# Editing a nanobody against a Nudix hydrolase domain-containing protein

The surface covered by the starting nanobody consisted largely of loops, mixing hydrophobic side chains with histidines and charged residues. It belonged to a Nudix hydrolase domain-containing protein. All structures and binding effects described here were computed, and none was observed experimentally.

Target sequence: MSPNKACPLVLSSIPGTHILLFRHPLAGVQLVKGTIEAGETPAQAALRELSEESGIDAASVVSDLGCWDAEHLNQIWSFQLCDTQALLPEQWTHQTQDDHGHAFSFFWAPLDDLPYADCHPVFRRALRYLTTLLAAQGYVLAHDKRITKPAVKRQHADT

Starting nanobody: QVQLVETGGGLVQAGGSLRLSCAASGNIFSILHMGWFRQAPGKQRELVAAIRVSGVANYADSVKGRFTISRDNTKGSVYLQMNSLKPEDTAVYYCAALSEDDDDGEPVYWGRGTQVTVSS

Computed backbone of the complex, before any changes:
């Protein structure tokens, strides 16, 4: 399926996996997402949207996590995992440059405590899909606040 | 297209009340997130209150406990009940709407605004 929306995903690895979300003043909690324009790849669109909506300019796409049929407005979302070189704040506000007067409020949410009640239903479904996808790809939650003593099979490397 | 028309503004003494109404044209009110913003001279437009399609409301801290946003899907209208008004509430109040079909934030539709003046 061909995507028409790009979603840059930004994760924080300690403590436990967190995902970058924002609060839109009218619509509530969302992922960064935007239309893929003519001539853009999904990765290019993801980085452009991340810059425009969050102000993060020093990022690159490190994995294409594939497409998701949102079953909403004929949208097919391409999830693009991004890495940032800059240390990002625990929260910040980004002012859009249009005449709407909006400020998007960015924050980190742990993958095991996502704010589903504050999300539009499509973002709620997207976040549920992403927790499953990220776990299957190995990005989760070894985390999980519950690092079991090396129960034998796995060992965290210290960093 | 959505057209928004605000009514109910005016002059009121501090401690008084006003109720703003916003009528939305078009048949899509049921999928609109609605909000009230305000702008005082020389200041940026700021969110006052928003009510999502789901009915969940949120408020700016400066108005919490004094203002109540509500929506009437039958009339296609959103309301702002403003109690315990203070001079710092003086501003032009704008109705705003965002279709959940445009959940990447654009376009936001704006009314022309209604003046609220709170005298001390």
């Amino acid at each position: 399926m061909s995507p028409n929306k790009a979603c840059p995903l930004v994760l924080s690895s300690i403590p436990g996996t967190h995902i970058l979300l924002f609060r839109h003043p009218l619509a509530g909690v969302q992922l960064v997402k935007g239309t893929i324009e003519a001539g853009e790849t999904p990765a290019q669109a993801a980085l452009r949207e991340l810059s425009e909506e969050s102000g993060i300019d020093a990022a690159s796409v490190v994995s294409d996590l594939g497409c998701w049929d949102a079953e909403h407005l004929n949208q097919i979302w391409s999830f693009q995992l991004c890495d940032t070189q800059a240390l990002l704040p625990e929260q910040w506000t980004h002012q859009t440059q249009d005449d709407h007067g909006h400020a998007f409020s960015f924050f980190w949410a742990p993958l095991d405590d996502l704010p589903y009640a504050d999300c539009h239903p499509v973002f709620r479904r997207a976040l549920r899909y992403l927790t499953t996808l990220l776990a299957a790809q190995g990005y989760v939650l070894a985390h999980d606040k519950r690092i079991t003593k090396p129960a034998v099979k796995r060992q965290h490397a210290d960093t | 297209q959505v057209q928004l028309v605000e009514t109910g503004g005016g002059l009121v003494q501090a401690g008084g009340s006003l109720r703003l109404s916003c009528a939305a044209s078009g048949n899509i009110f049921s999928i609109l997130h609605m909000g009230w913003f305000r702008q005082a001279p020389g200041k940026q437009r700021e969110l006052v209150a928003a009510i999502r399609v789901s009915g969940v409301a949120n408020y700016a801290d400066s108005v919490k406990g004094r203002f109540t946003i509500s929506r009437d899907n039958t009339k296609g209208s959103v309301y702002l009940q403003m109690n315990s008004l203070k001079p710092e509430d003086t501003a032009v109040y704008y109705c705003a709407a965002l279709s959940e079909d445009d959940d990447d934030g654009e376009p936001v539709y704006w009314g022309r605004g209604t003046q609220v003046t709170v005298s001390s």

Numbering runs sequentially along each chain, without an antibody scheme. At the start, binder H33, F37, A50 and L98 surrounded target L26, while D103 and D104 in CDR3 formed salt bridges with target K33 and K5, respectively. Each trial edited the parent sequence, meaning the best binder so far.

## Trial 1: L98I and D103A

Carrying L98I and D103A in CDR3, the binder was predicted to bind far more readily. I98 kept the contact with target L26 and added A27. A103 gave up the salt bridge, settled against target H72 and H120, and hydrogen-bonded through its backbone to target Q30. The pose shifted, and binder H33 left target L26 and A27. A small nonpolar residue may suit the histidine-lined patch, although neither edit was tested alone. Both were carried forward.

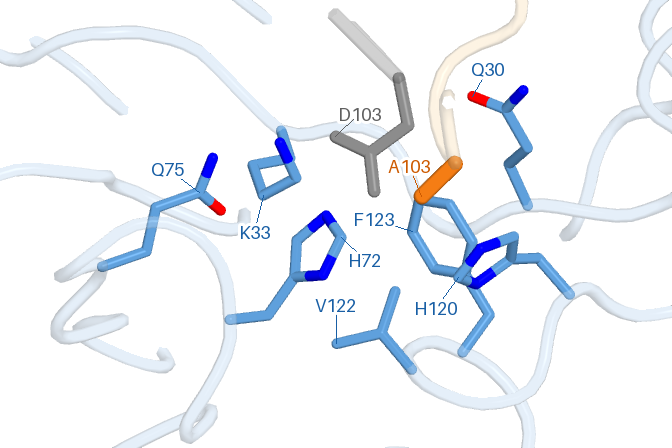
D103A near target Q30, K33, H72 and H120, with the old side chain gray, the new one orange and target residues blue. Here and below, any dashes link polar atoms that lie close in one sampled model; only those that persist from model to model count as bonds in the text.

## Trial 2: L32G, E106K and P107N

With L32G, E106K and P107N, predicted affinity rose. In CDR3, E106 had hydrogen-bonded to target H24 and H102 but lay near the like-charged target D99. K106 instead formed a salt bridge with target E53, plausibly replacing repulsion with attraction. The other two positions made no stable contact before or after. Binder H33 regained its contacts, and all three edits entered the parent sequence.

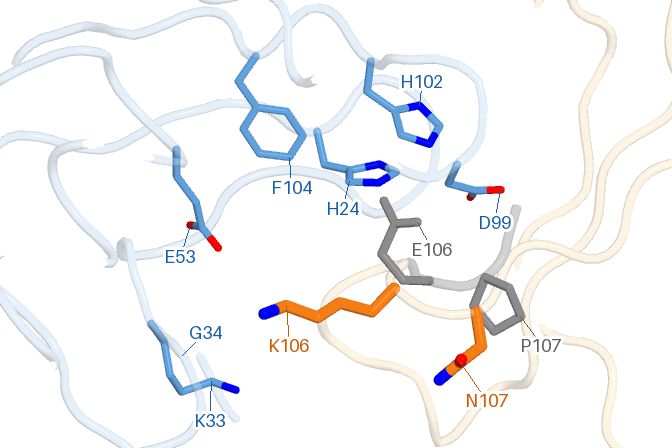
E106K and P107N with target H24, E53, D99 and H102.

## Trial 3: S30R, A103P and V108A

The modelled interface for S30R, A103P and V108A was worse than that of the parent sequence. P103 added contacts with target H72 and V122, but A108 lost valine's contact with target D99, and binder W110 lost its hydrogen bond there. Position 30 stayed unengaged. The losses may have outweighed the extra packing, and the edits were dropped.

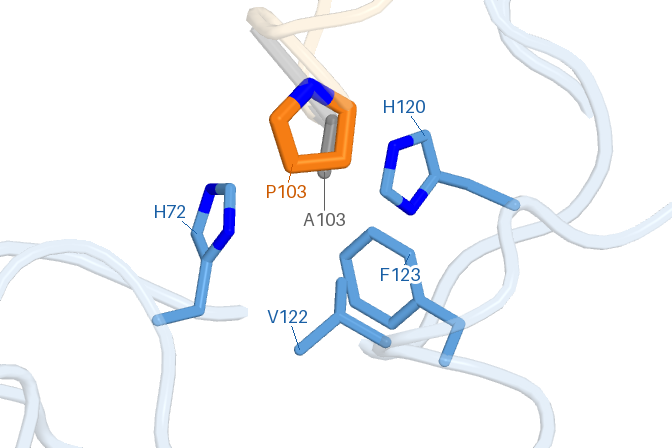
A103P beside target H72, H120, V122 and F123.

## Trial 4: A50W, R52M and K106Y

The model suggested that A50W, R52M and K106Y left affinity far lower. No reliable pose emerged, so only the old contacts offered clues. The edits removed the charges that paired with target D118 and E53, and put a large CDR2 ring where alanine had grazed target P25 and L26. None was kept.

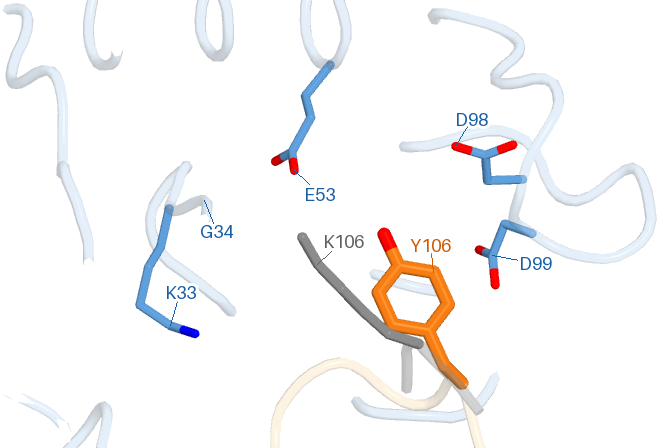
K106Y with target K33, E53 and D99.

## Trial 5: A50T and V108K

With A50T and V108K, the binder's predicted hold loosened. T50 pressed more fully on target L26. K108 turned valine's contact with target D99 into a salt bridge and also reached target L26 and H102, while binder H33 lost target A27. These mostly favorable-looking changes did not explain the result, and the parent sequence stood.

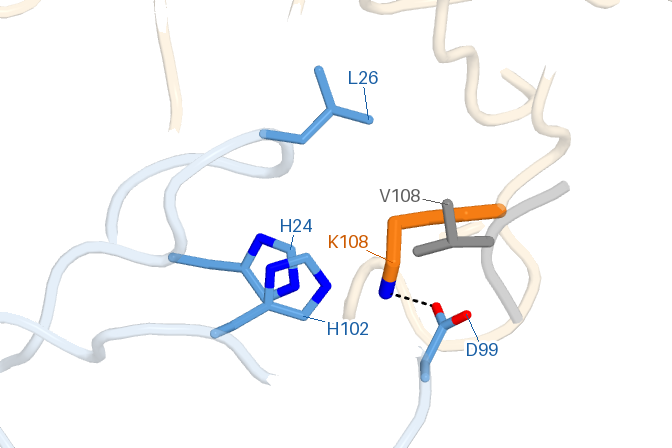
V108K among target H24, L26, D99 and H102.

## Trial 6: G35N and D104Y

Given G35N and D104Y, the binder was expected to bind far less readily. It could not be placed with confidence. Tyrosine removed the charge that had paired with target K33, and asparagine may have crowded the spot where CDR1 skimmed target L26. Both edits were discarded.

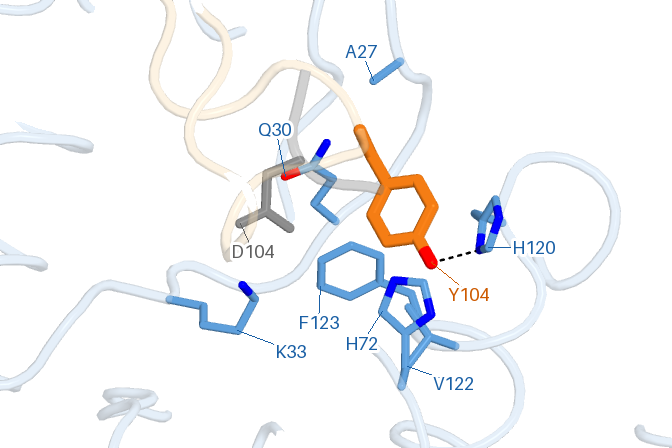
D104Y near target Q30, K33 and F123.

## Trial 7: I98M and V108R

With I98M and V108R, computed affinity fell sharply. Methionine touched target L26 and A27 as isoleucine had, but R108 lost the contact with target D99 and found no lasting partner. Binder F37 also came away from target L26. Disturbed packing around that leucine may have contributed, and neither edit was retained.

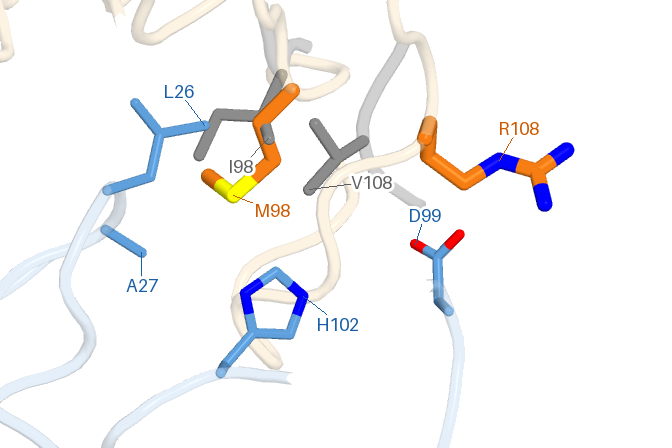
V108R and I98M with target L26, A27, D99 and H102.

## Trial 8: A103M and D104F

The predicted interface for A103M and D104F was far worse than that of the parent sequence. M103 kept only target H120, losing Q30 and F123. F104 lay against target K33, V122 and F123 but could not form the salt bridge. Binder E100 and D101 lost their backbone hydrogen bonds, suggesting that the bulkier pair unseated CDR3. The pair was dropped.

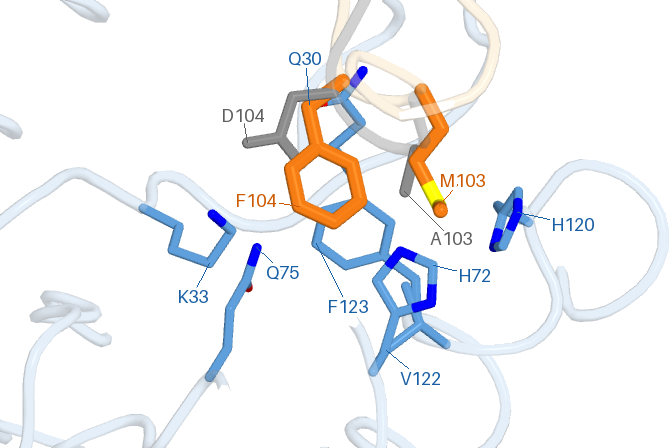
D104F and A103M beside target K33, H120, V122 and F123.

## Trial 9: G35A, R52I and I98L

Modelling indicated that G35A, R52I and I98L left affinity lower than before. In CDR2, I52 lost arginine's salt bridge to target D118 and its hydrogen bond to the target A117 backbone. The other two positions kept their contacts, yet binder H33, F37 and L47 each lost packing on target P25–A27. Either set of losses could have mattered, and the parent sequence was unchanged.

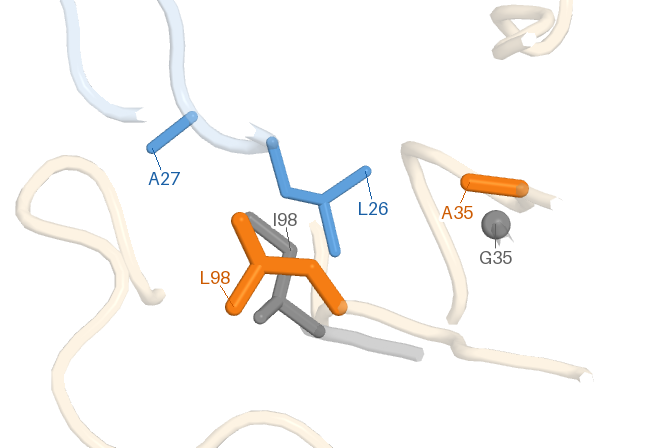
I98L and G35A next to target L26 and A27.

## Trial 10: D101S, A103G and G105A

With D101S, A103G and G105A, the modelled hold loosened greatly. These CDR3 positions lost their backbone hydrogen bonds to target H72, Q30 and H24, respectively. The binder moved, and G103 bonded to target Q75 instead. Relocating a glycine may have changed the loop's preferred shape. The edits were set aside.

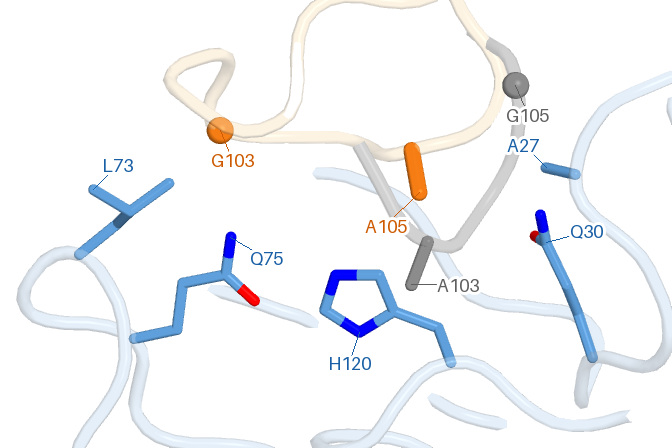
A103G and G105A near target A27, Q30 and Q75, with the old binder laid onto the new pose.

## Trial 11: M34V and A96F

Bearing M34V and A96F, the binder was predicted to bind much less readily. Both original residues had only brushed target L26. V34 withdrew and F96 packed against it, while binder H33, Q44 and L47 lost packing on target L26, Q95 and P25, respectively. Despite new hydrogen bonds elsewhere, the ring may have wedged the surfaces apart. Neither edit was kept.

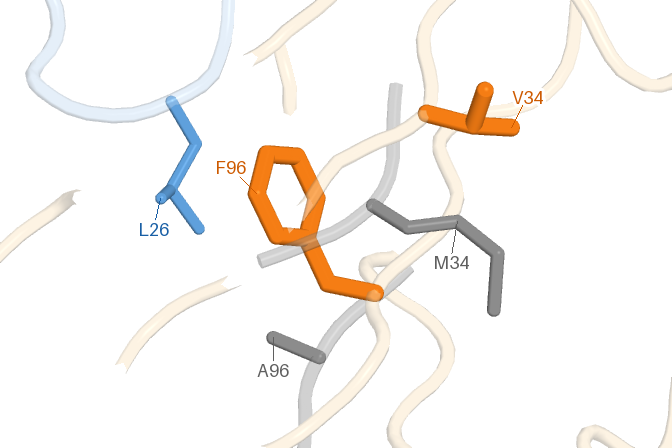
A96F and M34V with target L26.

## Trial 12: G35Y, I98V and A103G

With G35Y, I98V and A103G, expected affinity dropped steeply. No dependable pose was found. Tyrosine may have been too large beside target L26, while the other edits trimmed side chains that had rested on target L26, A27, H120 and F123. The parent sequence stood.

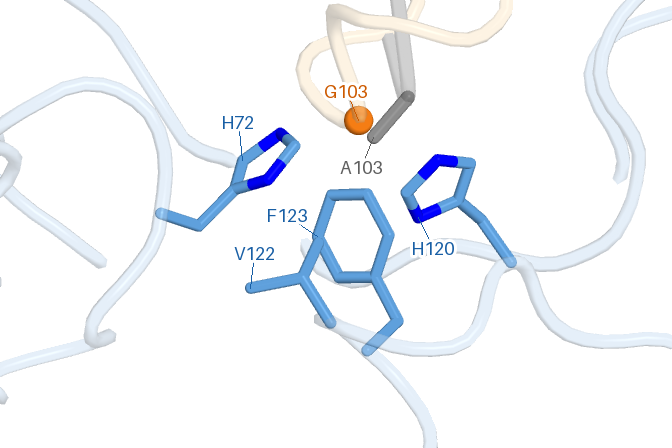
A103G with target H72, H120, V122 and F123.

## Trial 13: H33T, R52K and V108P

The computed interface for H33T, R52K and V108P was better than that of the parent sequence. In CDR1, T33 gave up target A27 but both packed against target L26 and hydrogen-bonded to its backbone, a dual role suited to threonine's methyl and hydroxyl. K52 kept the bond to target A117 without the salt bridge, and P108 left target D99.

Elsewhere, binder D104 reached target F123 and binder K106 bonded to the target K33 backbone, though binder A103 lost its bond to target Q30. No single edit could be credited, and all three were carried forward.

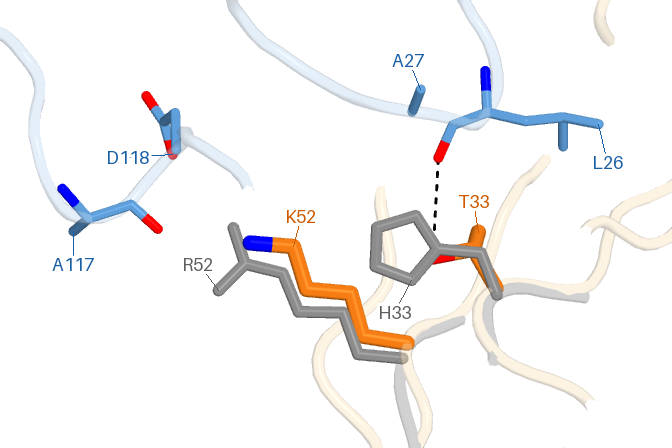
H33T and R52K with target L26, A27, A117 and D118.

## Trial 14: K52I, E100Y and A103L

The model suggested that K52I, E100Y and A103L left affinity much lower. Y100 kept its backbone bond and added packing on target H120 and P121, while L103 gained target Q30, H72 and V122. I52, however, could not donate lysine's hydrogen bond to target A117. That loss may have mattered, but the contacts hardly explained so large a decline. The edits were dropped.

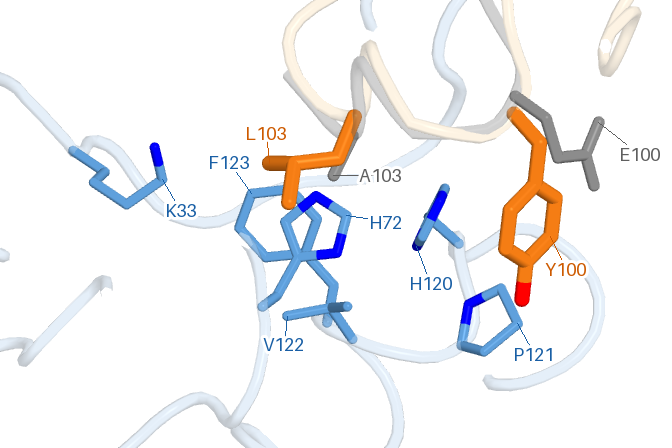
A103L and E100Y near target H72, H120, P121 and V122.

## Trial 15: D104Q and P108I

With D104Q and P108I, the predicted hold was essentially unchanged. Q104 replaced the salt bridge to target K33 with hydrogen bonds to its side chain and backbone, and I108 reached target L26, which proline had not. Binder K106 lost its links to target K33 and E53. Gains and losses may have cancelled, and the parent sequence was retained.

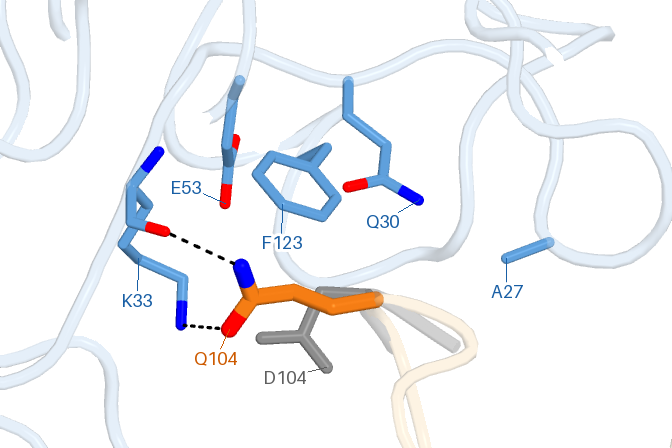
D104Q among target Q30, K33, E53 and F123.

## Trial 16: T33Y, A96F and A103T

After T33Y, A96F and A103T, the binder was expected to bind far less readily. Its position on the target was uncertain. Two aromatic rings may have overfilled the space around target L26, and the branched threonine may have fitted target H120 and F123 less well than alanine. None of the edits was kept.

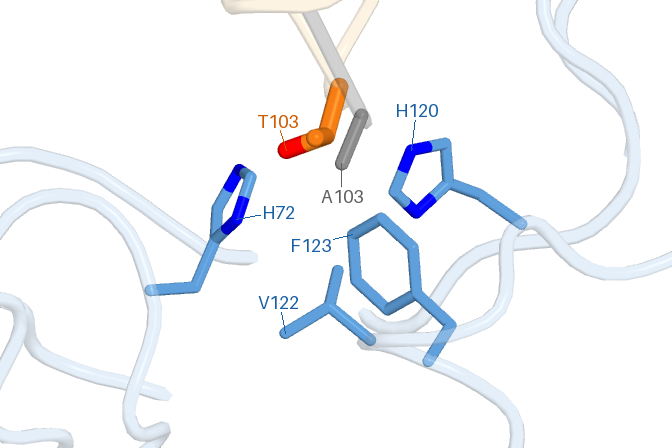
A103T near target H72, H120, V122 and F123.

## Trial 17: A103P and P108I

With A103P and P108I, modelled affinity fell. P103 traded target F123 for H72 and V122, and I108 gained target H24 and H102. Binder E100, D101 and K106 each lost a hydrogen bond. Since P108I had also appeared in a neutral trial, strain from proline at 103 was a plausible but unproven cause. Both edits were discarded.

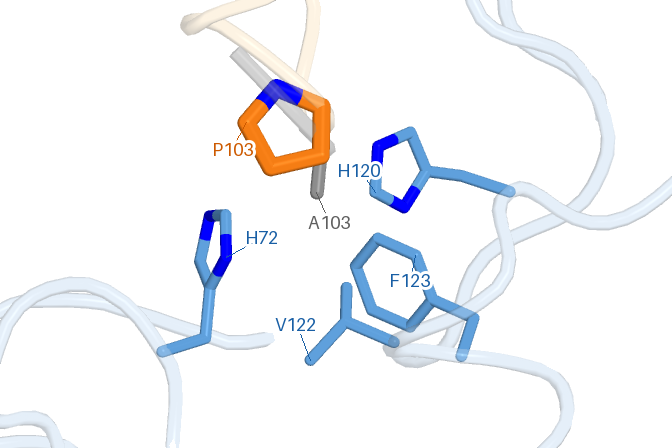
A103P with target H72, H120, V122 and F123.

## The resulting design

The best predicted binder came from trial 13 and ranked far above the start. It carried L32G, H33T, R52K, L98I, D103A, E106K, P107N and V108P.

Final sequence: QVQLVETGGGLVQAGGSLRLSCAASGNIFSIGTMGWFRQAPGKQRELVAAIKVSGVANYADSVKGRFTISRDNTKGSVYLQMNSLKPEDTAVYYCAAISEDDADGKNPYWGRGTQVTVSS

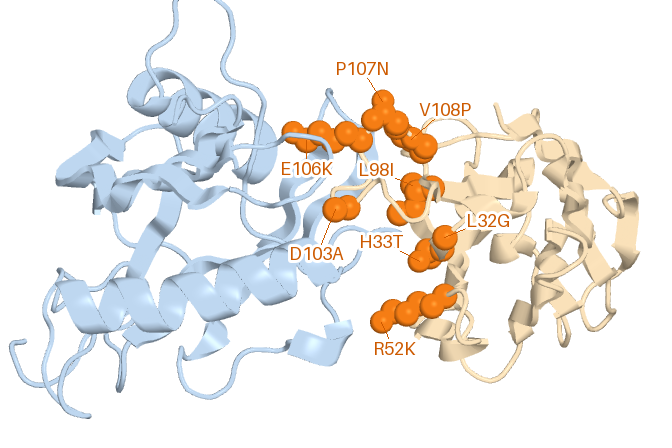
The final complex, with the target pale blue, the binder pale orange and side chains that differ from the start as orange spheres.

## What the target wanted from a binder

The predictions favored a snug, mostly hydrophobic cradle for target P25–A27, built from binder T33, F37, L47 and I98. They also favored alanine at 103 against target H120 and F123, aspartate or possibly glutamine at 104 for target K33, and lysine at 106 for target E53. A long, basic side chain at 52 reached the target A117 backbone. The backbones of binder E100, D101, D104 and G105 fastened CDR3 to target H120, H72, Q30 and H24.

Because edits always came in groups, the warnings for single positions remained inferences. The predictions disfavored designs that enlarged binder positions 35, 50 or 96, made 52 hydrophobic, put an aromatic ring at 104 or replaced A103. Extra packing generally failed to improve predicted binding when it cost CDR3 its backbone hydrogen bonds.